The target is a BAG domain-containing protein from Araneus ventricosus.

Target sequence: MDRAKAKRATVRQLFTKLVTKMESATELPINERFTKVNKVESLFDLKNQLIEKIDELKKLDNEIEAIIDINDLEGELIASDKYRKNGISCRTKIERCILLLEKESNVIPRNETRNNNDSNIGSSNRNR

Starting antibody Fv, with heavy (HC) and light (LC) chains each numbered sequentially: VH: QVQLQQSGPELEKPGASVKISCKASGYNALSHFLNWVKQSHGKSLEWIGLILPEDALPSYNQKFRGKATLTVDKSSSTAYMDLLSLTSEDSAVYFCARMDNDTTALDYWGSGTPVTVSS VL: DIELTQSPAIMSASPGEKVTMTCSASSSINVVHWYQQKSGTSPKRWIYDVVRLASGVPGRFSGSGSGNSYSLTISSVEAEDDATYYCQQYQKTPITFGSGTKVEIK

In silico complex, binder last:
Amino acid sequence: MDRAKAKRATVRQLFTKLVTKMESATELPINERFTKVNKVESLFDLKNQLIEKIDELKKLDNEIEAIIDINDLEGELIASDKYRKNGISCRTKIERCILLLEKESNVIPRNETRNNNDSNIGSSNRNR
Amino acid sequence: QVQLQQSGPELEKPGASVKISCKASGYNALSHFLNWVKQSHGKSLEWIGLILPEDALPSYNQKFRGKATLTVDKSSSTAYMDLLSLTSEDSAVYFCARMDNDTTALDYWGSGTPVTVSS
Amino acid sequence: DIELTQSPAIMSASPGEKVTMTCSASSSINVVHWYQQKSGTSPKRWIYDVVRLASGVPGRFSGSGSGNSYSLTISSVEAEDDATYYCQQYQKTPITFGSGTKVEIK
């Protein structure tokens, strides 16, 4: 129990660090020293690290929930749900930022383009 | 014992700058986010930003971008906040607070640094 | 920004009374933390993760809530509970604090 909780606290701190880096990285301007390609690569790296921490937290949460005193279970579930929802939100922000950057360039995506009005888009189509 | 010792009260003129310090002791200061919070005359609490001393990477409330600058000196376990271009609206008590790695709650607070800006 | 509105802003209570204060969020969140601040001092972590008491917090305190509405309850107030209580969220940046509830014990 105590070893798993200590490990989880460390992973939670690393997760918080990644969220903080994501917020900075999505706002970084593109210039001569920091190209669009560099920004997209940086965002993919952050996304992959985030997914790894989300998966690690899921495993640790399951281990702890299986052995925790029933009287502490509510607090544990509230805390773990916070991290799970924050992970989903952060991942969505990174993915959206990558998508918007790819629509602004000649990077070859699966024919997805940004559309000012997204009604009726059911599949990858030409820019609308 | 975890302690956050802040620098003493400041009295400044409009347009001046001030640098507030927060010295950490009793824990590994590199391993916890340090937050800065403004309290205007005993009422509202406003989050200014946070910094992780390990990488010296700050994150700011947009409201305080350009007003506050957060830095750290790893060797002395001391964090700093610079407040620029002071106005009477900057008169407040400023706290540093440690973020708990597990819960993200602010588990230890400094004693606060009063800043008074008078013309 | 997620705005946290606390009510009431000020309340009076006699020793032994039950006190409940609320923290309302402008959009749905899933965690709040609570801080106690006595006049002239720094805030202290009081309740975290909605329901958990910080070390040294008396058992007469409890937290509850979900979504847009959270509460701090004192089952039987004591003179030492005279303070201002703040809620706080960190689900979305910026971190925001509630407006505060001042509890005055007569």

All structures and binding effects described here are computed predictions, not laboratory measurements.

Problem: What happens with HC Ser59 to Leu and LC Tyr90 to Met?

Solution: The pair is predicted to be harmless, but the working design stays unchanged. HC Ser59 grazes target Thr20, whereas leucine rests against target Glu23, and HC Phe33 gains contact with Thr20. LC position 90 loses its faint touch on target Thr16.

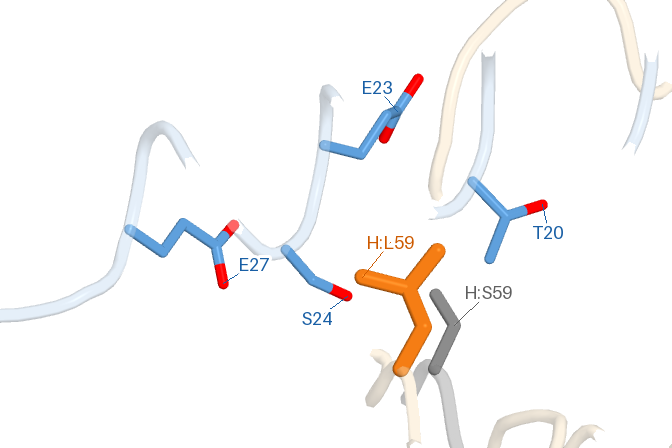
HC Ser59 to Leu, with the old side chain gray, the new one orange, and target residues including Thr20 and Glu23 blue. Only one of the repeated predictions is pictured each time, with dashes for its possible hydrogen bonds; the description keeps to bonds found in a majority of the models.

Problem: How do HC Asp55 to Asn and LC Tyr90 to Ala fare?

Solution: Predicted affinity is far lower. The binder shifts, losing salt bridges from HC Asp55 to target Lys17 and from LC Asp49 to target Lys82. The new asparagine and alanine merely brush target Ile78 and Ile70, respectively. Removing the negative charge is a plausible cause, though shrinking the tyrosine may contribute.

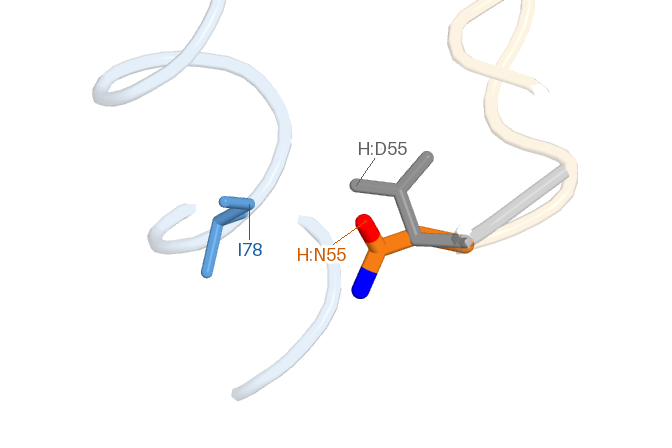
HC Asp55 to Asn near target Ile78, with the old binder laid onto the new pose.

Problem: What about HC Leu50 to Val, HC Leu57 to Glu, LC Asn30 to Tyr and LC Asp49 to Gly?

Solution: This candidate ranks far lower and cannot be placed reliably on the target. Beforehand, the leucines skim target Thr20 and Lys21, LC Asn30 meets target Lys85, and LC Asp49 engages target Ala79 and Lys82. A bulky tyrosine or flexible glycine might unsettle the LC loops, but neither is tested alone.

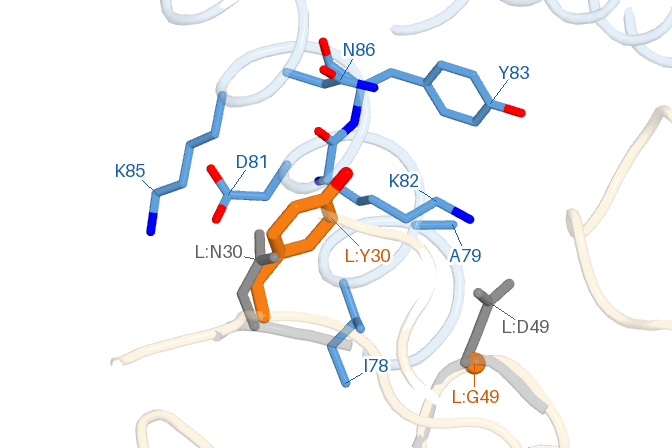
LC Asn30 to Tyr and Asp49 to Gly, overlaid on the earlier pose near target Ala79, Lys82 and Lys85.

Problem: What follows from HC Glu54 to Gln with LC Val31 to Ile, Asp49 to Lys and Thr93 to Ser?

Solution: Computed binding goes down sharply, leaving no dependable pose. In the working design, HC Glu54 lies near target Lys17, LC Thr93 hydrogen-bonds to target Glu23, and LC Val31 and Asp49 meet target Lys82. The introduced lysine may repel Lys82.

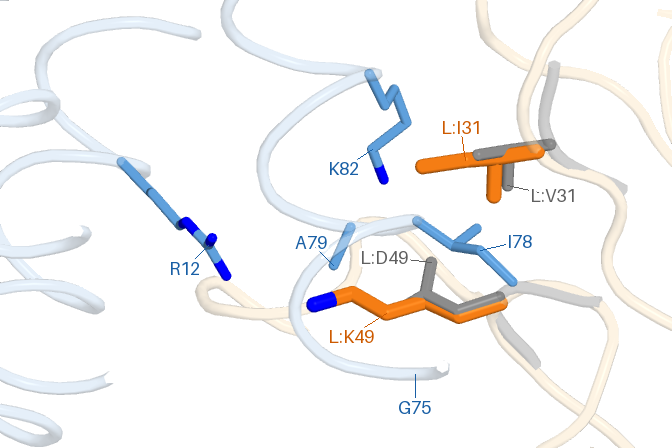
LC Asp49 to Lys and Val31 to Ile, overlaid on the earlier pose near target Ala79 and Lys82.

Problem: What do HC Leu57 to Val and LC Asn30 to Leu do?

Solution: Predicted affinity is higher, and this becomes the working design. LC Leu30 keeps asparagine's contact with target Lys85 and adds Lys82, plausibly because leucine suits the hydrocarbon stems of lysines. HC position 57 loses its slight touch on target Lys21, while LC Val51 gains target Glu74. LC Asp49 loses its contacts with target Ala79 and Lys82, so that salt bridge appears dispensable.

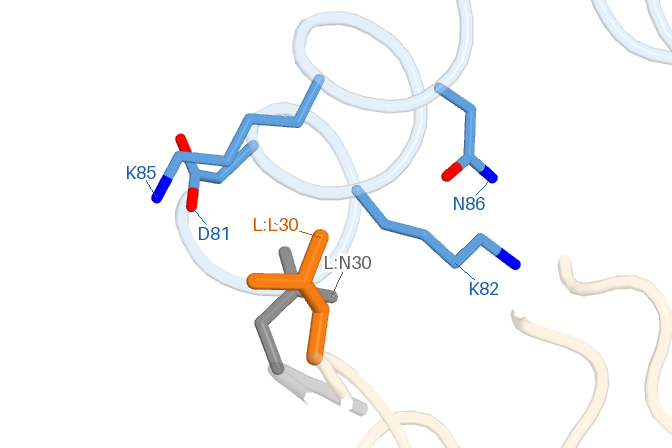
LC Asn30 to Leu beside target Lys82 and Lys85.

Problem: How about HC Leu52 to Pro, HC Asp102 to Lys, LC Val31 to Gln and LC Arg52 to Lys?

Solution: The set is predicted to be very harmful, and its placement is uncertain. Previously, HC Leu52 and LC Val31 lean on target Lys17 and Lys82, while HC Asp102 and LC Arg52 form salt bridges with target Arg12 and Glu76. Reversing the charge beside Arg12 is one likely cost, and proline may distort its loop.

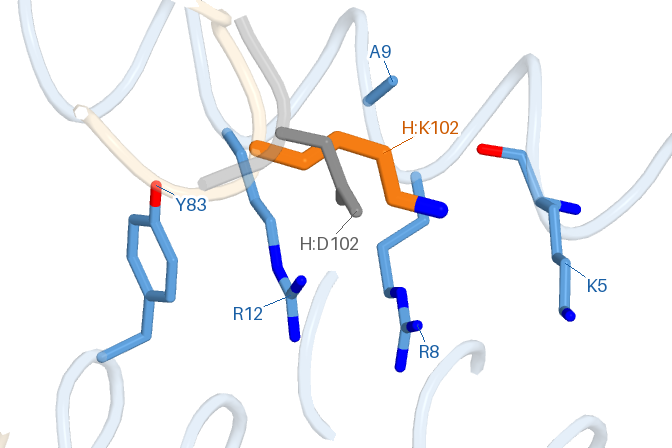
HC Asp102 to Lys, overlaid on the earlier pose near target Arg8, Arg12 and Tyr83.

Problem: What comes of HC Leu52 to Ser and LC Val51 to Pro?

Solution: The candidate underperforms badly in silico, with no trustworthy pose. HC Leu52 normally lies against target Lys17, and LC Val51 against target Glu74 and Ile78. Serine offers less nonpolar surface and proline constrains the backbone, so either patch could suffer.

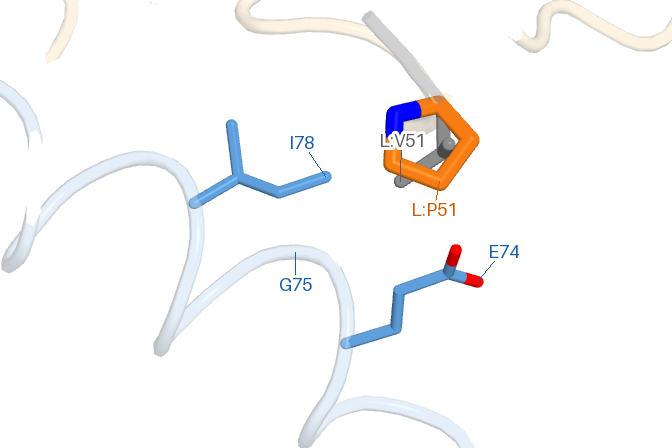
LC Val51 to Pro, overlaid on the earlier pose near target Glu74 and Ile78.

Problem: Where do HC Phe33 to Glu and HC Thr104 to Tyr lead?

Solution: Computed binding goes far down, and the complex is unresolved. The original phenylalanine covers target Thr16 and Lys17, and the threonine hydrogen-bonds to target Lys82. Lost aromatic packing or crowding by tyrosine could be responsible.

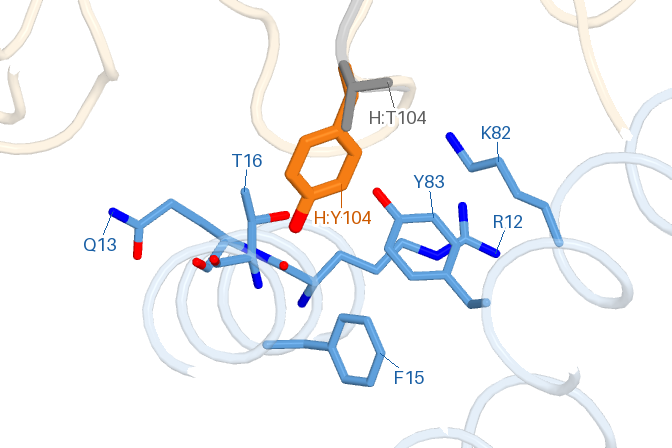
HC Thr104 to Tyr, overlaid on the earlier pose near target Thr16, Lys82 and Tyr83.

Problem: What is the effect of HC Asn101 to Gln and HC Thr103 to Ile?

Solution: The pair ranks far lower, without a reliable placement. HC Asn101 ordinarily touches target Gln13, and HC Thr103 makes a backbone hydrogen bond to target Lys82. This loop may have little room for larger side chains, though the contacts do not establish that.

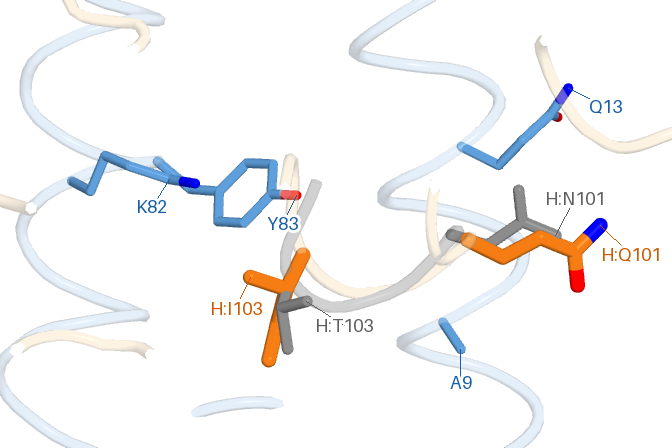
HC Asn101 to Gln and Thr103 to Ile, overlaid on the earlier pose near target Gln13 and Lys82.

Problem: How do HC Ser59 to His and LC Val51 to Pro perform?

Solution: Predicted affinity is much lower, and no convincing pose emerges. HC Ser59 has no steady contact to lose, whereas LC Val51 meets target Glu74 and Ile78. Proline here now appears in two poor candidates, which casts suspicion on it without isolating it.

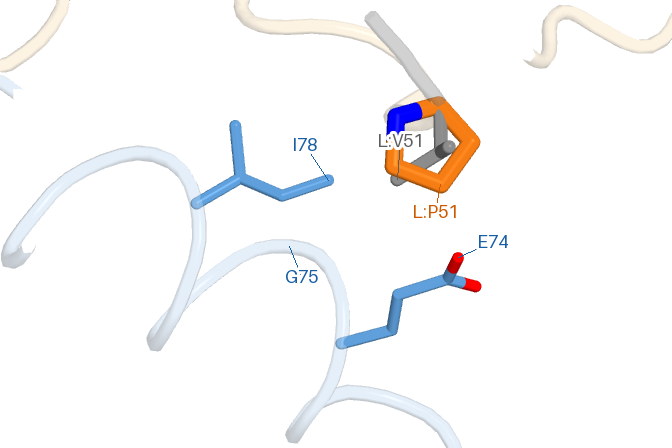
LC Val51 to Pro, overlaid on the earlier pose beside target Glu74, Gly75 and Ile78.

Problem: What results from HC Phe33 to Leu and LC Arg52 to His?

Solution: Together they are predicted to be strongly harmful. Leucine keeps phenylalanine's contact with target Thr16 but loses Lys17. Histidine gives up arginine's hold on target Asp72, Gly75 and Glu76, including the salt bridge, and LC Val50 and Val51 lose their packing against target Ile78. Shorter and mostly neutral, histidine probably cannot anchor this loop.

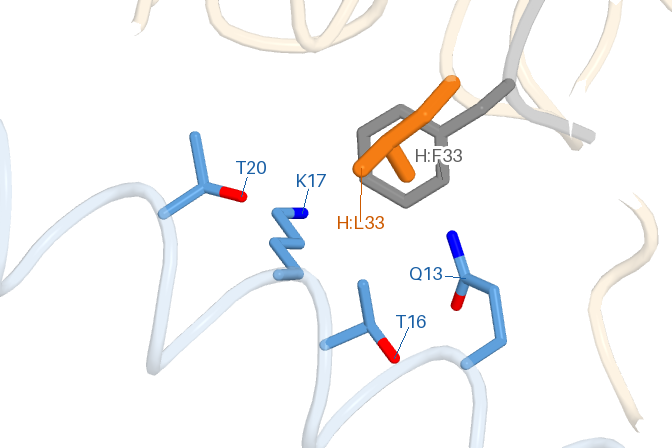
HC Phe33 to Leu beside target Thr16 and Lys17.

Problem: What about HC Pro58 to Ile, Thr103 to Asn and Thr104 to Glu, with LC Gln91 to Glu?

Solution: This candidate outperforms the working design in silico and replaces it. HC Glu104 turns a hydrogen bond with target Lys82 into a salt bridge, hydrogen-bonds to target Thr16 and rests against target Tyr83. LC Glu91 trades a hydrogen bond with target Asn86 for a salt bridge with Lys85.

HC Asn103 preserves the backbone bond to target Lys82. HC Ile58 only grazes target Thr20, where proline has no steady contact, but neighboring HC Val57 now settles against target Lys17, Thr20 and Lys21. These gains seemingly outweigh losses such as a salt bridge from HC Glu54 to target Lys17, though no single mutation can take the credit.

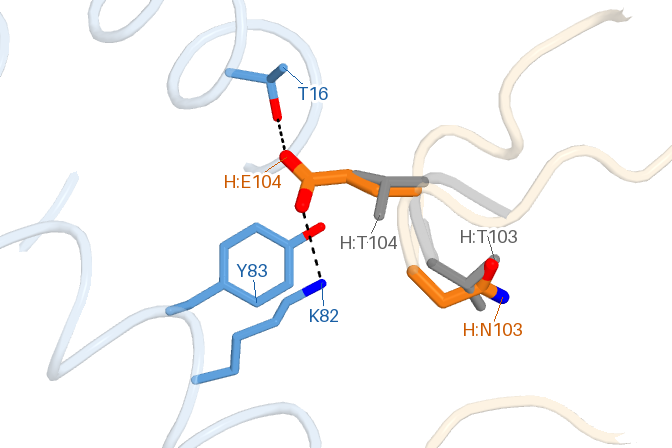
HC Thr104 to Glu and Thr103 to Asn beside target Thr16, Lys82 and Tyr83.

Problem: What happens with HC Val57 to Leu, Ile58 to Leu and Glu104 to Gln, plus LC Glu91 to Gln?

Solution: Computed binding is about level, so the working design stands. Both leucines keep their predecessors' contacts. HC Gln104 hydrogen-bonds to target Thr16 and Lys82 and still meets Tyr83, while LC Gln91 returns to target Asn86. Reach and hydrogen bonding may matter more than charge at HC position 104, although contacts regained elsewhere could compensate.

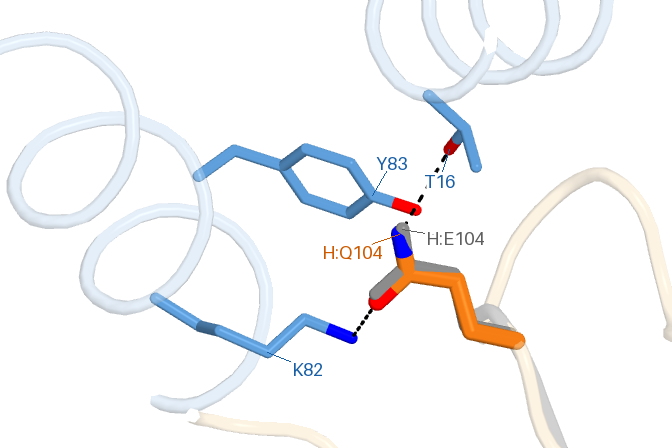
HC Glu104 to Gln beside target Thr16, Lys82 and Tyr83.

Problem: How do HC Ile58 to Leu and LC Glu91 to Thr fare?

Solution: The candidate ranks about the same and is not kept. HC position 58 remains marginal, while threonine gives up the salt bridge to target Lys85 and just brushes Asn86. LC Leu30 swaps target Asp81 for Lys82. The Lys85 bridge therefore looks optional.

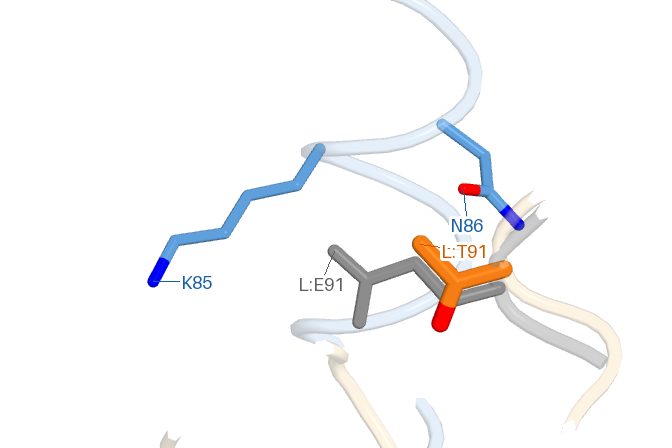
LC Glu91 to Thr beside target Lys85 and Asn86.

The best design overall carries HC Val57, Ile58, Asn103 and Glu104 with LC Leu30 and Glu91, and its predicted affinity is far higher than the starting design's.

Final sequence: VH: QVQLQQSGPELEKPGASVKISCKASGYNALSHFLNWVKQSHGKSLEWIGLILPEDAVISYNQKFRGKATLTVDKSSSTAYMDLLSLTSEDSAVYFCARMDNDNEALDYWGSGTPVTVSS VL: DIELTQSPAIMSASPGEKVTMTCSASSSILVVHWYQQKSGTSPKRWIYDVVRLASGVPGRFSGSGSGNSYSLTISSVEAEDDATYYCQQYEKTPITFGSGTKVEIK

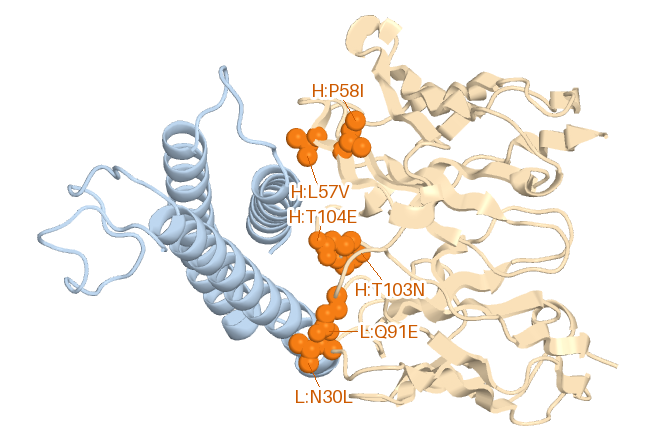
The final complex, with the target pale blue, the binder pale orange and mutated side chains as orange spheres.

Because every candidate combines mutations, this target's preferences are inferences. Around target Thr16, Lys17 and Lys21, the predictions favor aromatic HC Phe33, aliphatic side chains at HC positions 52 and 57, and acidic HC Asp55. They also favor opposite charges, with HC Asp102 facing target Arg8 and Arg12, and LC Arg52 facing target Glu76. Along target Ile78 to Lys85, they favor nonpolar LC Leu30, Val31, Val50 and Val51, with glutamate or glutamine at HC position 104.

The predictions disfavor candidates with lysine facing the target's basic residues, proline at HC position 52 or LC position 51, or added bulk such as Gln101, Ile103 and Tyr104 in the HC loop.